Biochemist: This site on a bacterial SpoVT-AbrB domain-containing protein mixes nonpolar side chains with charged ones across strands and loops. How can a nanobody cover the greasy parts while leaving the polar groups with partners?

The target sequence is: MSTLTIKNTRTKVSPGGVITLPVSARKALGMKPKTGSRVTVAVKGDVVLLAPATADGGFRVSPSGQMEVRGDALKVLEGGKERHFYFELDDESHTVALHPWG

The starting nanobody is: DVQLVESGGGLVQPGGSLRLSCAASGFTSSLFSMSWFRQAPGKEREFIGAINLVFDSTYYAVSEKGRFTISRDNSKNTLYLQMNSLRPEDTAVYYCAASDKFPSIKRAEGYNYWGQGTLVTVSS

Co-folded model of the target and the binder:
């Protein structure tokens, strides 16, 4: 089984647009432990999608998993109840989905 | 709704090639992924490969390495499966599938739209 869904893990997007990727999401995206990386961000319907990016592209993810979410992606996450969202991971495609809660 | 119609199946000799098409219509802008499956008589439906429509990335079953290629046309409403070096064991009904949700790529249960299938027979 290469796909993992984490629907019982809830996180908030901060007022400043910051989220923290759990270790399982970083692993799905191919990140090494305690190493910063970069991700591509897309919006599809009411879902924010993340995929790996090259060093010159995408959005920075800190070694602790923090990243900034901006624009349409931030608006999607802010639509969740009390700014909550949950993760869905697809290890096969190295893709992570962020679903607004409620 | 989304409708999927496969075409291009038929009878082909061992070692031959065949290109299958899957025409998608309806609310295709809602789709996250499309895939090919096949089902031989008496066997369970088998994953062949998929494409993530958001990032345009393709994924293949390990067993199909190098023989099958998934692509789509410039309109992005038609998915293709190019099959080369065909063997009698490739005889099956080939299905196109699509999902408007973030599913497991390899599992049939992750796809909520299916075509009717197109028969490929590989025989001398």
């Amino acid at each position: 089984m290469s796909t993992l869904t984490i629907k019982n893990t809830r996180t908030k997007v901060s007022p400043g647009g910051v989220i923290t990727l759990p270790v399982s999401a970083r692993k799905a995206l191919g990140m090494k432990p305690k190493t910063g990386s970069r991700v591509t961000v897309a919006v599809k319907g009411d879902v924010v999608l993340l995929a790996p990016a090259t060093a010159d592209g995408g959005f920075r993810v800190s070694p602790s998993g923090q990243m900034e979410v901006r624009g349409d992606a931030l608006k999607v996450l802010e639509g969740g109840k009390e700014r909550h969202f949950y993760f869905e991971l697809d290890d096969e495609s190295h893709t992570v989905a962020l679903h607004p809660w409620g | 709704d989304v409708q999927l119609v496969e075409s291009g199946g038929g009878l082909v000799q061992p070692g031959g090639s065949l290109r299958l098409s899957c025409a998608a219509s309806g609310f295709t802008s809602s789709l996250f992924s499309m895939s090919w499956f096949r089902q031989a008589p008496g066997k369970e439906r088998e994953f062949i490969g998929a494409i993530n429509l958001v990032f345009d990335s393709t994924y293949y079953a390990v067993s199909e390495k190098g023989r099958f290629t998934i692509s789509r046309d410039n309109s992005k409403n038609t998915l293709y499966l190019q099959m080369n070096s065909l063997r009698p064991e490739d005889t099956a009904v080939y299905y196109c599938a699509a999902s408007d949700k973030f599913p497991s790529i390899k599992r049939a249960e992750g796809y909520n739209y299916w075509g009717q299938g197109t028969l490929v027979t590989v025989s001398s």

Structural biologist: We can compare variants with the parent sequence, meaning the best design so far. Every structure and outcome here reflects a computed picture of the interface, with nothing measured at the bench. Numbering runs sequentially along each chain, without an antibody scheme.

Biochemist: What happens with F32R in CDR1 and I105L in CDR3?

Structural biologist: Predicted binding is reduced. An aromatic ring gives way to a positive charge, and an aliphatic side chain changes its branching. Neither this variant nor the start is placed reliably on the target, so contacts cannot explain the result.

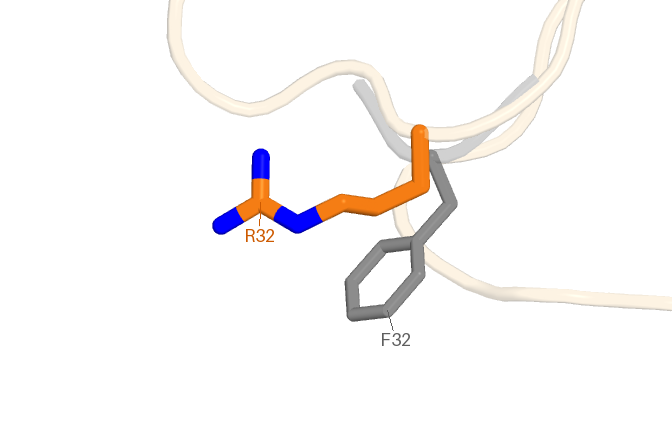
F32R, with the old binder laid onto the new pose, shows the old side chain in gray and the new in orange; target residues, blue in close-ups, are too distant to draw. Throughout, dashed lines are the polar contacts of just the one model drawn; only those that persist from model to model count as bonds in the text.

Biochemist: And F102T, in CDR3?

Structural biologist: It ranks worse. Threonine offers much less nonpolar surface than phenylalanine, which may matter, but the binding geometry is uncertain with either.

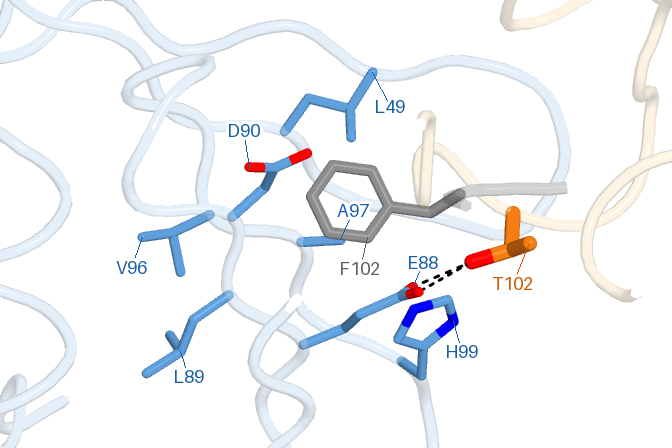
F102T is shown with target residues including Leu49, Glu88, Asp90 and Val96.

Biochemist: How about S29T in CDR1 with F55G in CDR2?

Structural biologist: That pair is predicted to be harmful. One replacement adds a methyl group, while the other removes a ring and frees the backbone. With no dependable arrangement, I cannot blame either individually.

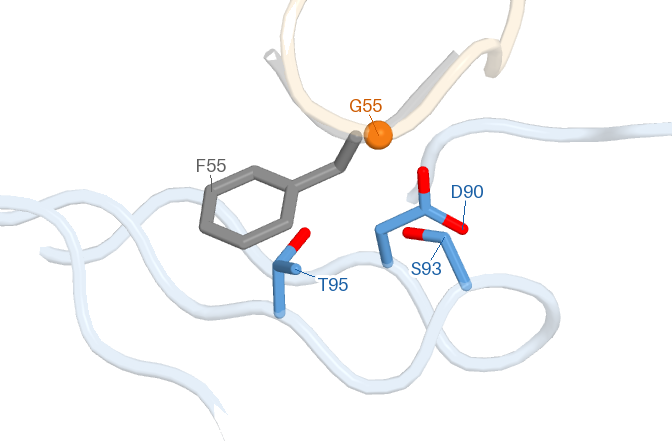
F55G, with the old binder laid onto the new pose, appears beside target Asp90, Ser93 and Thr95.

Biochemist: What does V54K in CDR2 do alongside F102H?

Structural biologist: The variant is inferior by the score. Both replacements make hydrophobic positions more polar, though the nanobody's placement remains too uncertain to identify a lost contact.

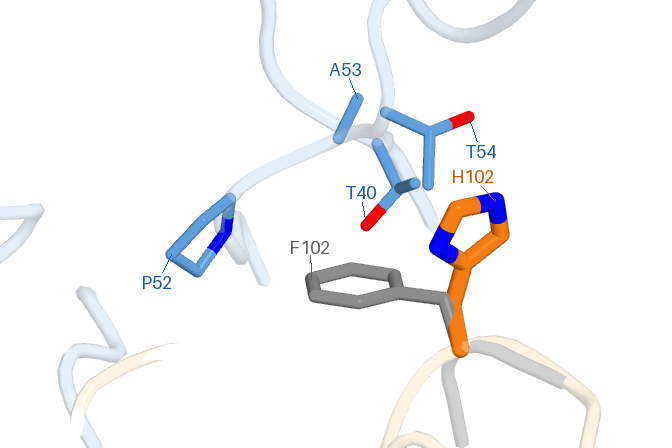
F102H, with the old binder laid onto the new pose, appears with target Thr40, Pro52, Ala53 and Thr54.

Biochemist: And V54L alone?

Structural biologist: It is predicted to destabilize the complex. Leucine keeps the hydrophobic character and adds a carbon, but no trustworthy pose shows why that matters. The start remains the parent sequence.

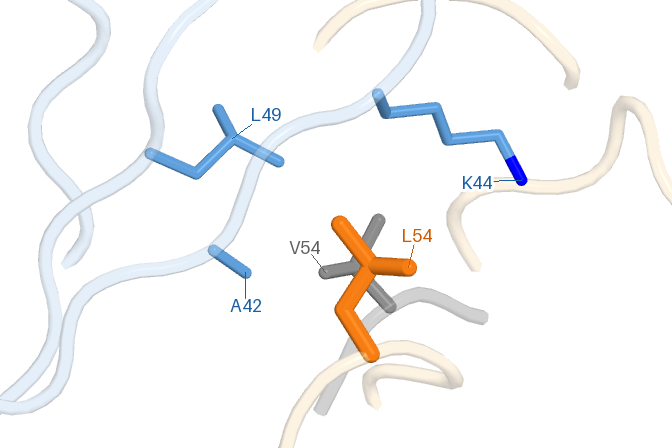
V54L is drawn with target Ala42, Lys44 and Leu49.

Biochemist: What about S30Y in CDR1 with P103R in CDR3?

Structural biologist: Predicted binding is improved, and both enter the parent sequence. The nanobody now has a credible pose, where its Tyr30 grazes target Lys44 and its Arg103 brushes target Leu4 and Asp90. Such light contacts explain little. Removing proline might let CDR3 settle differently, and arginine may suit the nearby acid, but neither replacement is isolated.

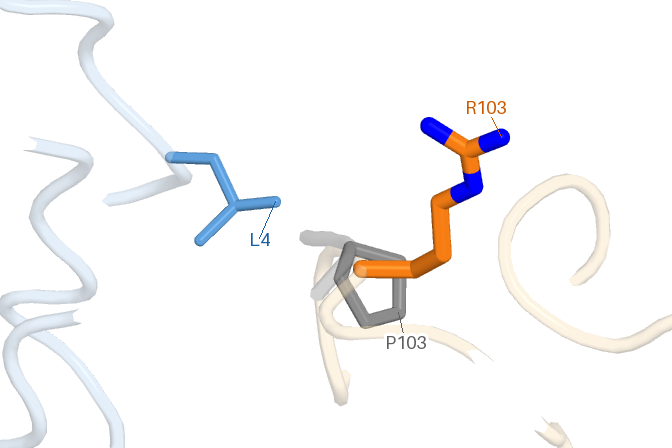
P103R appears next to target Leu4.

Biochemist: How does S57I in CDR2 fare with E109S in CDR3?

Structural biologist: This variant ranks better, so both are carried forward. Neither old residue keeps a consistent contact with the target. Now the binder's Ile57 lightly meets target Ala51, and its Ser109 hydrogen-bonds to the backbone of target Met1. A small hydroxyl may fit there more easily than a long carboxylate side chain, although the gain belongs to the pair.

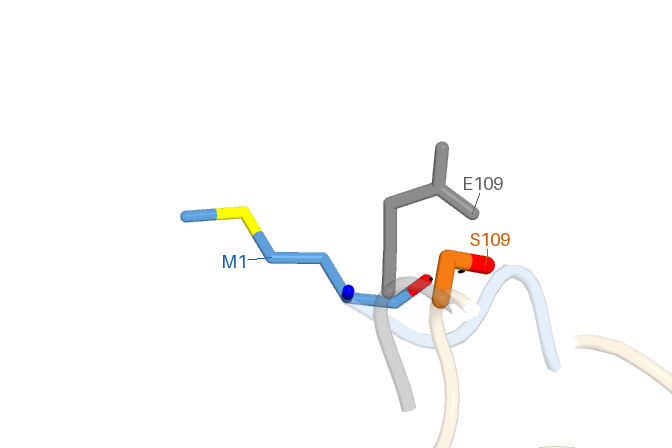
E109S is shown beside target Met1.

Biochemist: Suppose we combine F32Y with Y59H in CDR2.

Structural biologist: Predicted binding is sharply reduced. The binder's Tyr32 rests against target Lys44 and Leu49, as phenylalanine does. Its His59 still touches target Ser93 but lacks the hydrogen bond from Tyr59 to that residue's backbone, perhaps because histidine is shorter. That loss could contribute, and a new bond from binder Ser104 to target Glu92 does not rescue the variant.

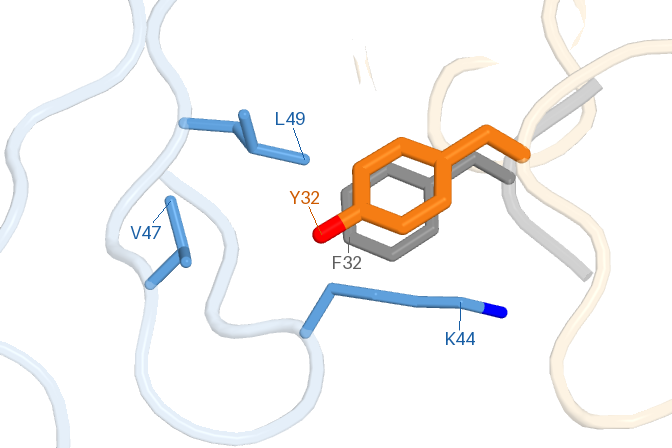
F32Y is drawn with target Lys44, Val47 and Leu49.

Biochemist: What is the effect of F102N?

Structural biologist: It ranks far worse. In the parent sequence, Phe102 nestles among target Leu4, Leu49, Glu88, Asp90, Thr95, Val96 and Ala97. With asparagine, the nanobody has no reliable placement. I infer that a small amide cannot replace the ring's broad packing surface, which also fits the threonine result.

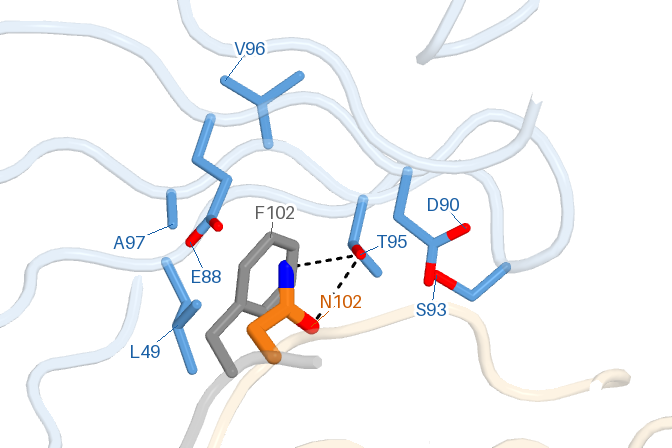
F102N appears among target residues including Leu49, Glu88, Asp90 and Thr95.

Biochemist: And R107H with G110I, both in CDR3?

Structural biologist: Together they are predicted to be very harmful. The parent's Arg107 hydrogen-bonds to target Thr3, and its Gly110 just reaches target Met1, whereas the variant's pose is uncertain. Histidine may lack the reach, or isoleucine may crowd a loop that needs glycine's flexibility.

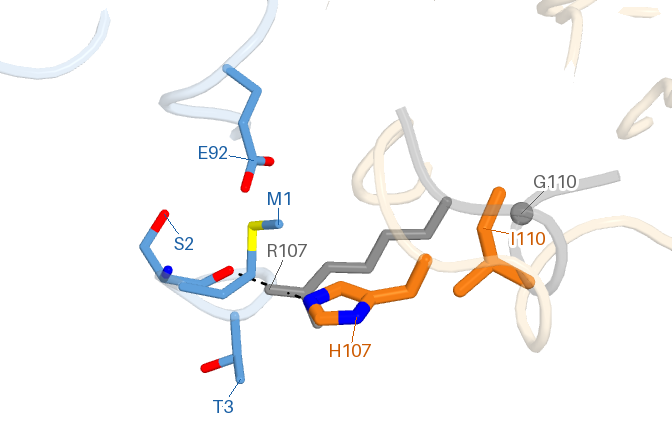
R107H and G110I are shown with target Met1, Ser2, Thr3 and Glu92.

Biochemist: What comes of Y30D and F32D in CDR1?

Structural biologist: They are predicted to destabilize the complex greatly. Binder Asp32 forms a salt bridge with target Lys44, and binder Asp30 and Asp100 make backbone hydrogen bonds to that lysine. However, the backbone bonds to it from binder Ser29 and Leu31 disappear, as does its packing with binder Val54. Position 32 also loses target Leu49. Pairing the charge apparently cannot repay the disrupted arrangement.

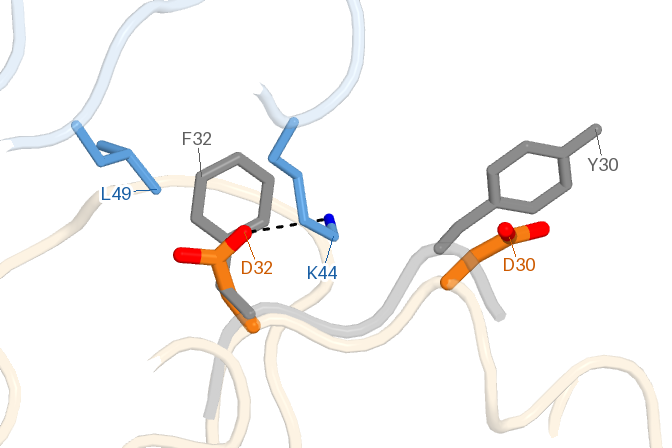
F32D and Y30D are drawn with target Lys44 and Leu49.

Biochemist: How do Y59L and S109Y compare with the parent sequence?

Structural biologist: The variant is far inferior by the score, with no dependable pose. The parent's Tyr59 and Ser109 hydrogen-bond to the target backbone at Ser93 and Met1, respectively. Leucine has no hydroxyl, and tyrosine holds its hydroxyl much farther out than serine, so either replacement could be responsible.

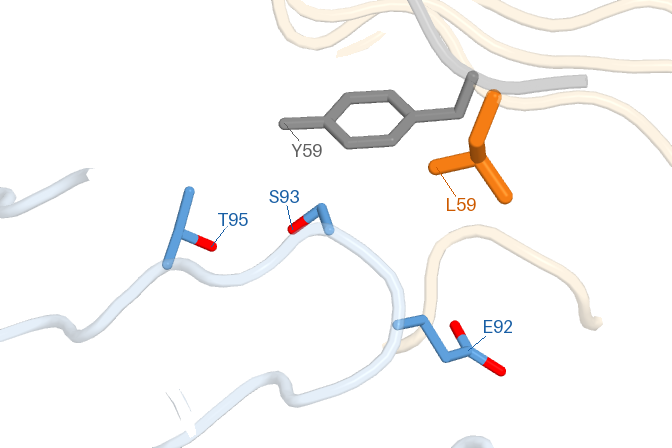
Y59L appears with target Glu92, Ser93 and Thr95.

Biochemist: What does V54L do in the current parent sequence?

Structural biologist: Here it ranks much worse. Binder Val54 lies against target Lys44 and Leu49; leucine keeps both and adds target Ala42. The contacts do not explain the drop. Valine's compact shape may simply fit better, consistent with leucine also losing in the starting background.

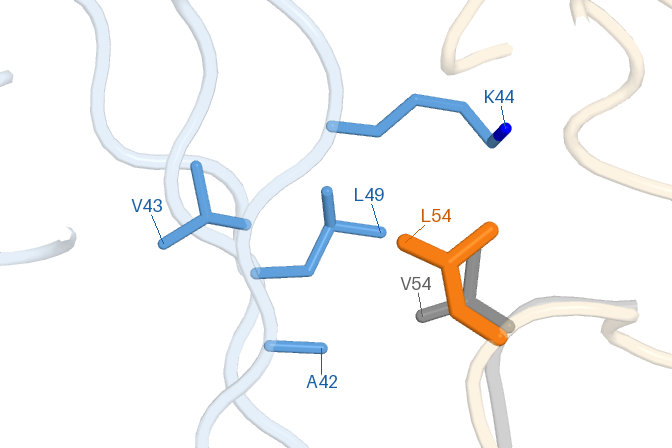
V54L is shown beside target Ala42, Val43, Lys44 and Leu49.

Biochemist: And S29M together with F32D?

Structural biologist: Predicted binding is greatly reduced, and the pose becomes unreliable. The parent's Ser29 makes a backbone hydrogen bond to target Lys44, while its Phe32 covers that lysine and target Leu49. Losing the ring is a plausible cause, since both variants with aspartate there fare badly, but methionine's bulk could also interfere.

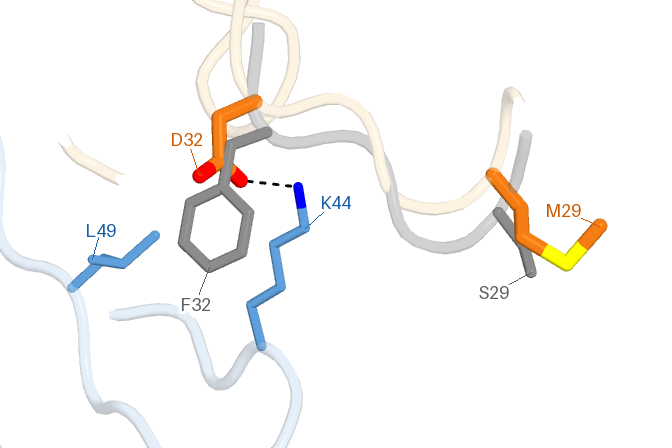
F32D and S29M appear with target Lys44 and Leu49.

Biochemist: What about F102Y?

Structural biologist: It is predicted to stabilize the complex and joins the parent sequence. Binder Tyr102 keeps all of phenylalanine's packing partners and adds hydrogen bonds to the backbones of target Asp90 and Thr95, and to the Thr95 side chain. The only chemical addition is a hydroxyl, so the gain probably comes from satisfying polar groups at the ring's edge.

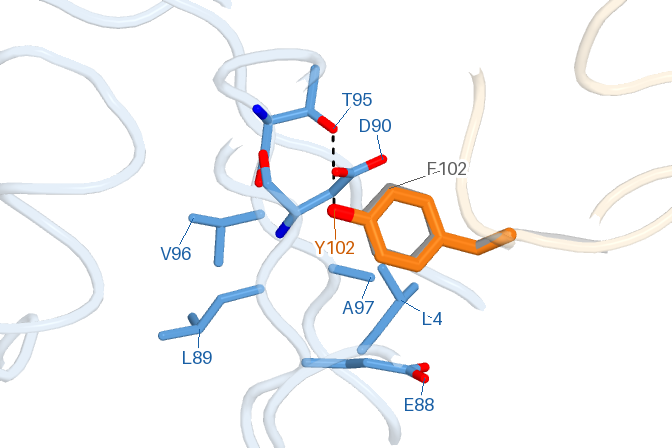
F102Y is drawn among target residues including Leu4, Asp90, Thr95 and Ala97.

Biochemist: How does V54L fare with Y102V?

Structural biologist: That combination is predicted to be strongly harmful, leaving no convincing placement. Valine at binder position 102 cannot supply tyrosine's ring or its hydrogen bonds to target Asp90 and Thr95. Leucine at binder position 54, beside target Lys44 and Leu49, is already unfavorable alone, so both may contribute.

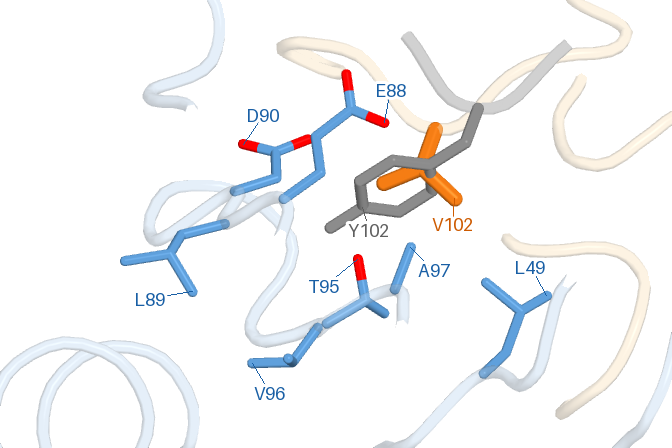
Y102V is shown with target residues including Leu49, Asp90, Thr95 and Val96.

Biochemist: Which design ranks highest overall?

Structural biologist: The one carrying S30Y, S57I, F102Y, P103R and E109S. It ranks far better than the start, and its interface is predicted with moderate confidence.

Its sequence is: DVQLVESGGGLVQPGGSLRLSCAASGFTSYLFSMSWFRQAPGKEREFIGAINLVFDITYYAVSEKGRFTISRDNSKNTLYLQMNSLRPEDTAVYYCAASDKYRSIKRASGYNYWGQGTLVTVSS

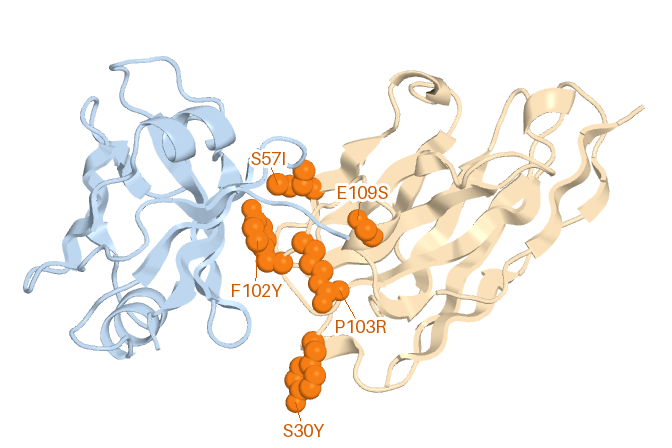
The whole final complex shows the target in pale blue and the binder in pale orange, with side chains that differ from the start as orange spheres.

Biochemist: So what does this target want from a binder?

Structural biologist: The predictions favor an aromatic ring at binder position 102, preferably tyrosine, which combines broad packing with hydrogen bonds to target Asp90 and Thr95. They also favor nonpolar cover for target Lys44 and Leu49 from binder Phe32 and a compact Val54, with binder Ser29 and Leu31 making backbone bonds to the lysine. The binder's Phe55 extends that cover over target Thr40, Ala42 and Leu49 through Ala51.

Along the target's loops, binder Tyr59 and Ser109 offer hydrogen bonds to the backbone at Ser93 and Met1. The binder's Ser104 bonds to target Ser2 and Glu92, while its Ile105 and Lys106 lean on target Ser93 and Glu92, respectively.

The predictions argue against small side chains at binder position 102 and leucine at 54. Less certainly, because those replacements come in pairs, they also discourage a charge at 32 or giving up the tyrosine at 59.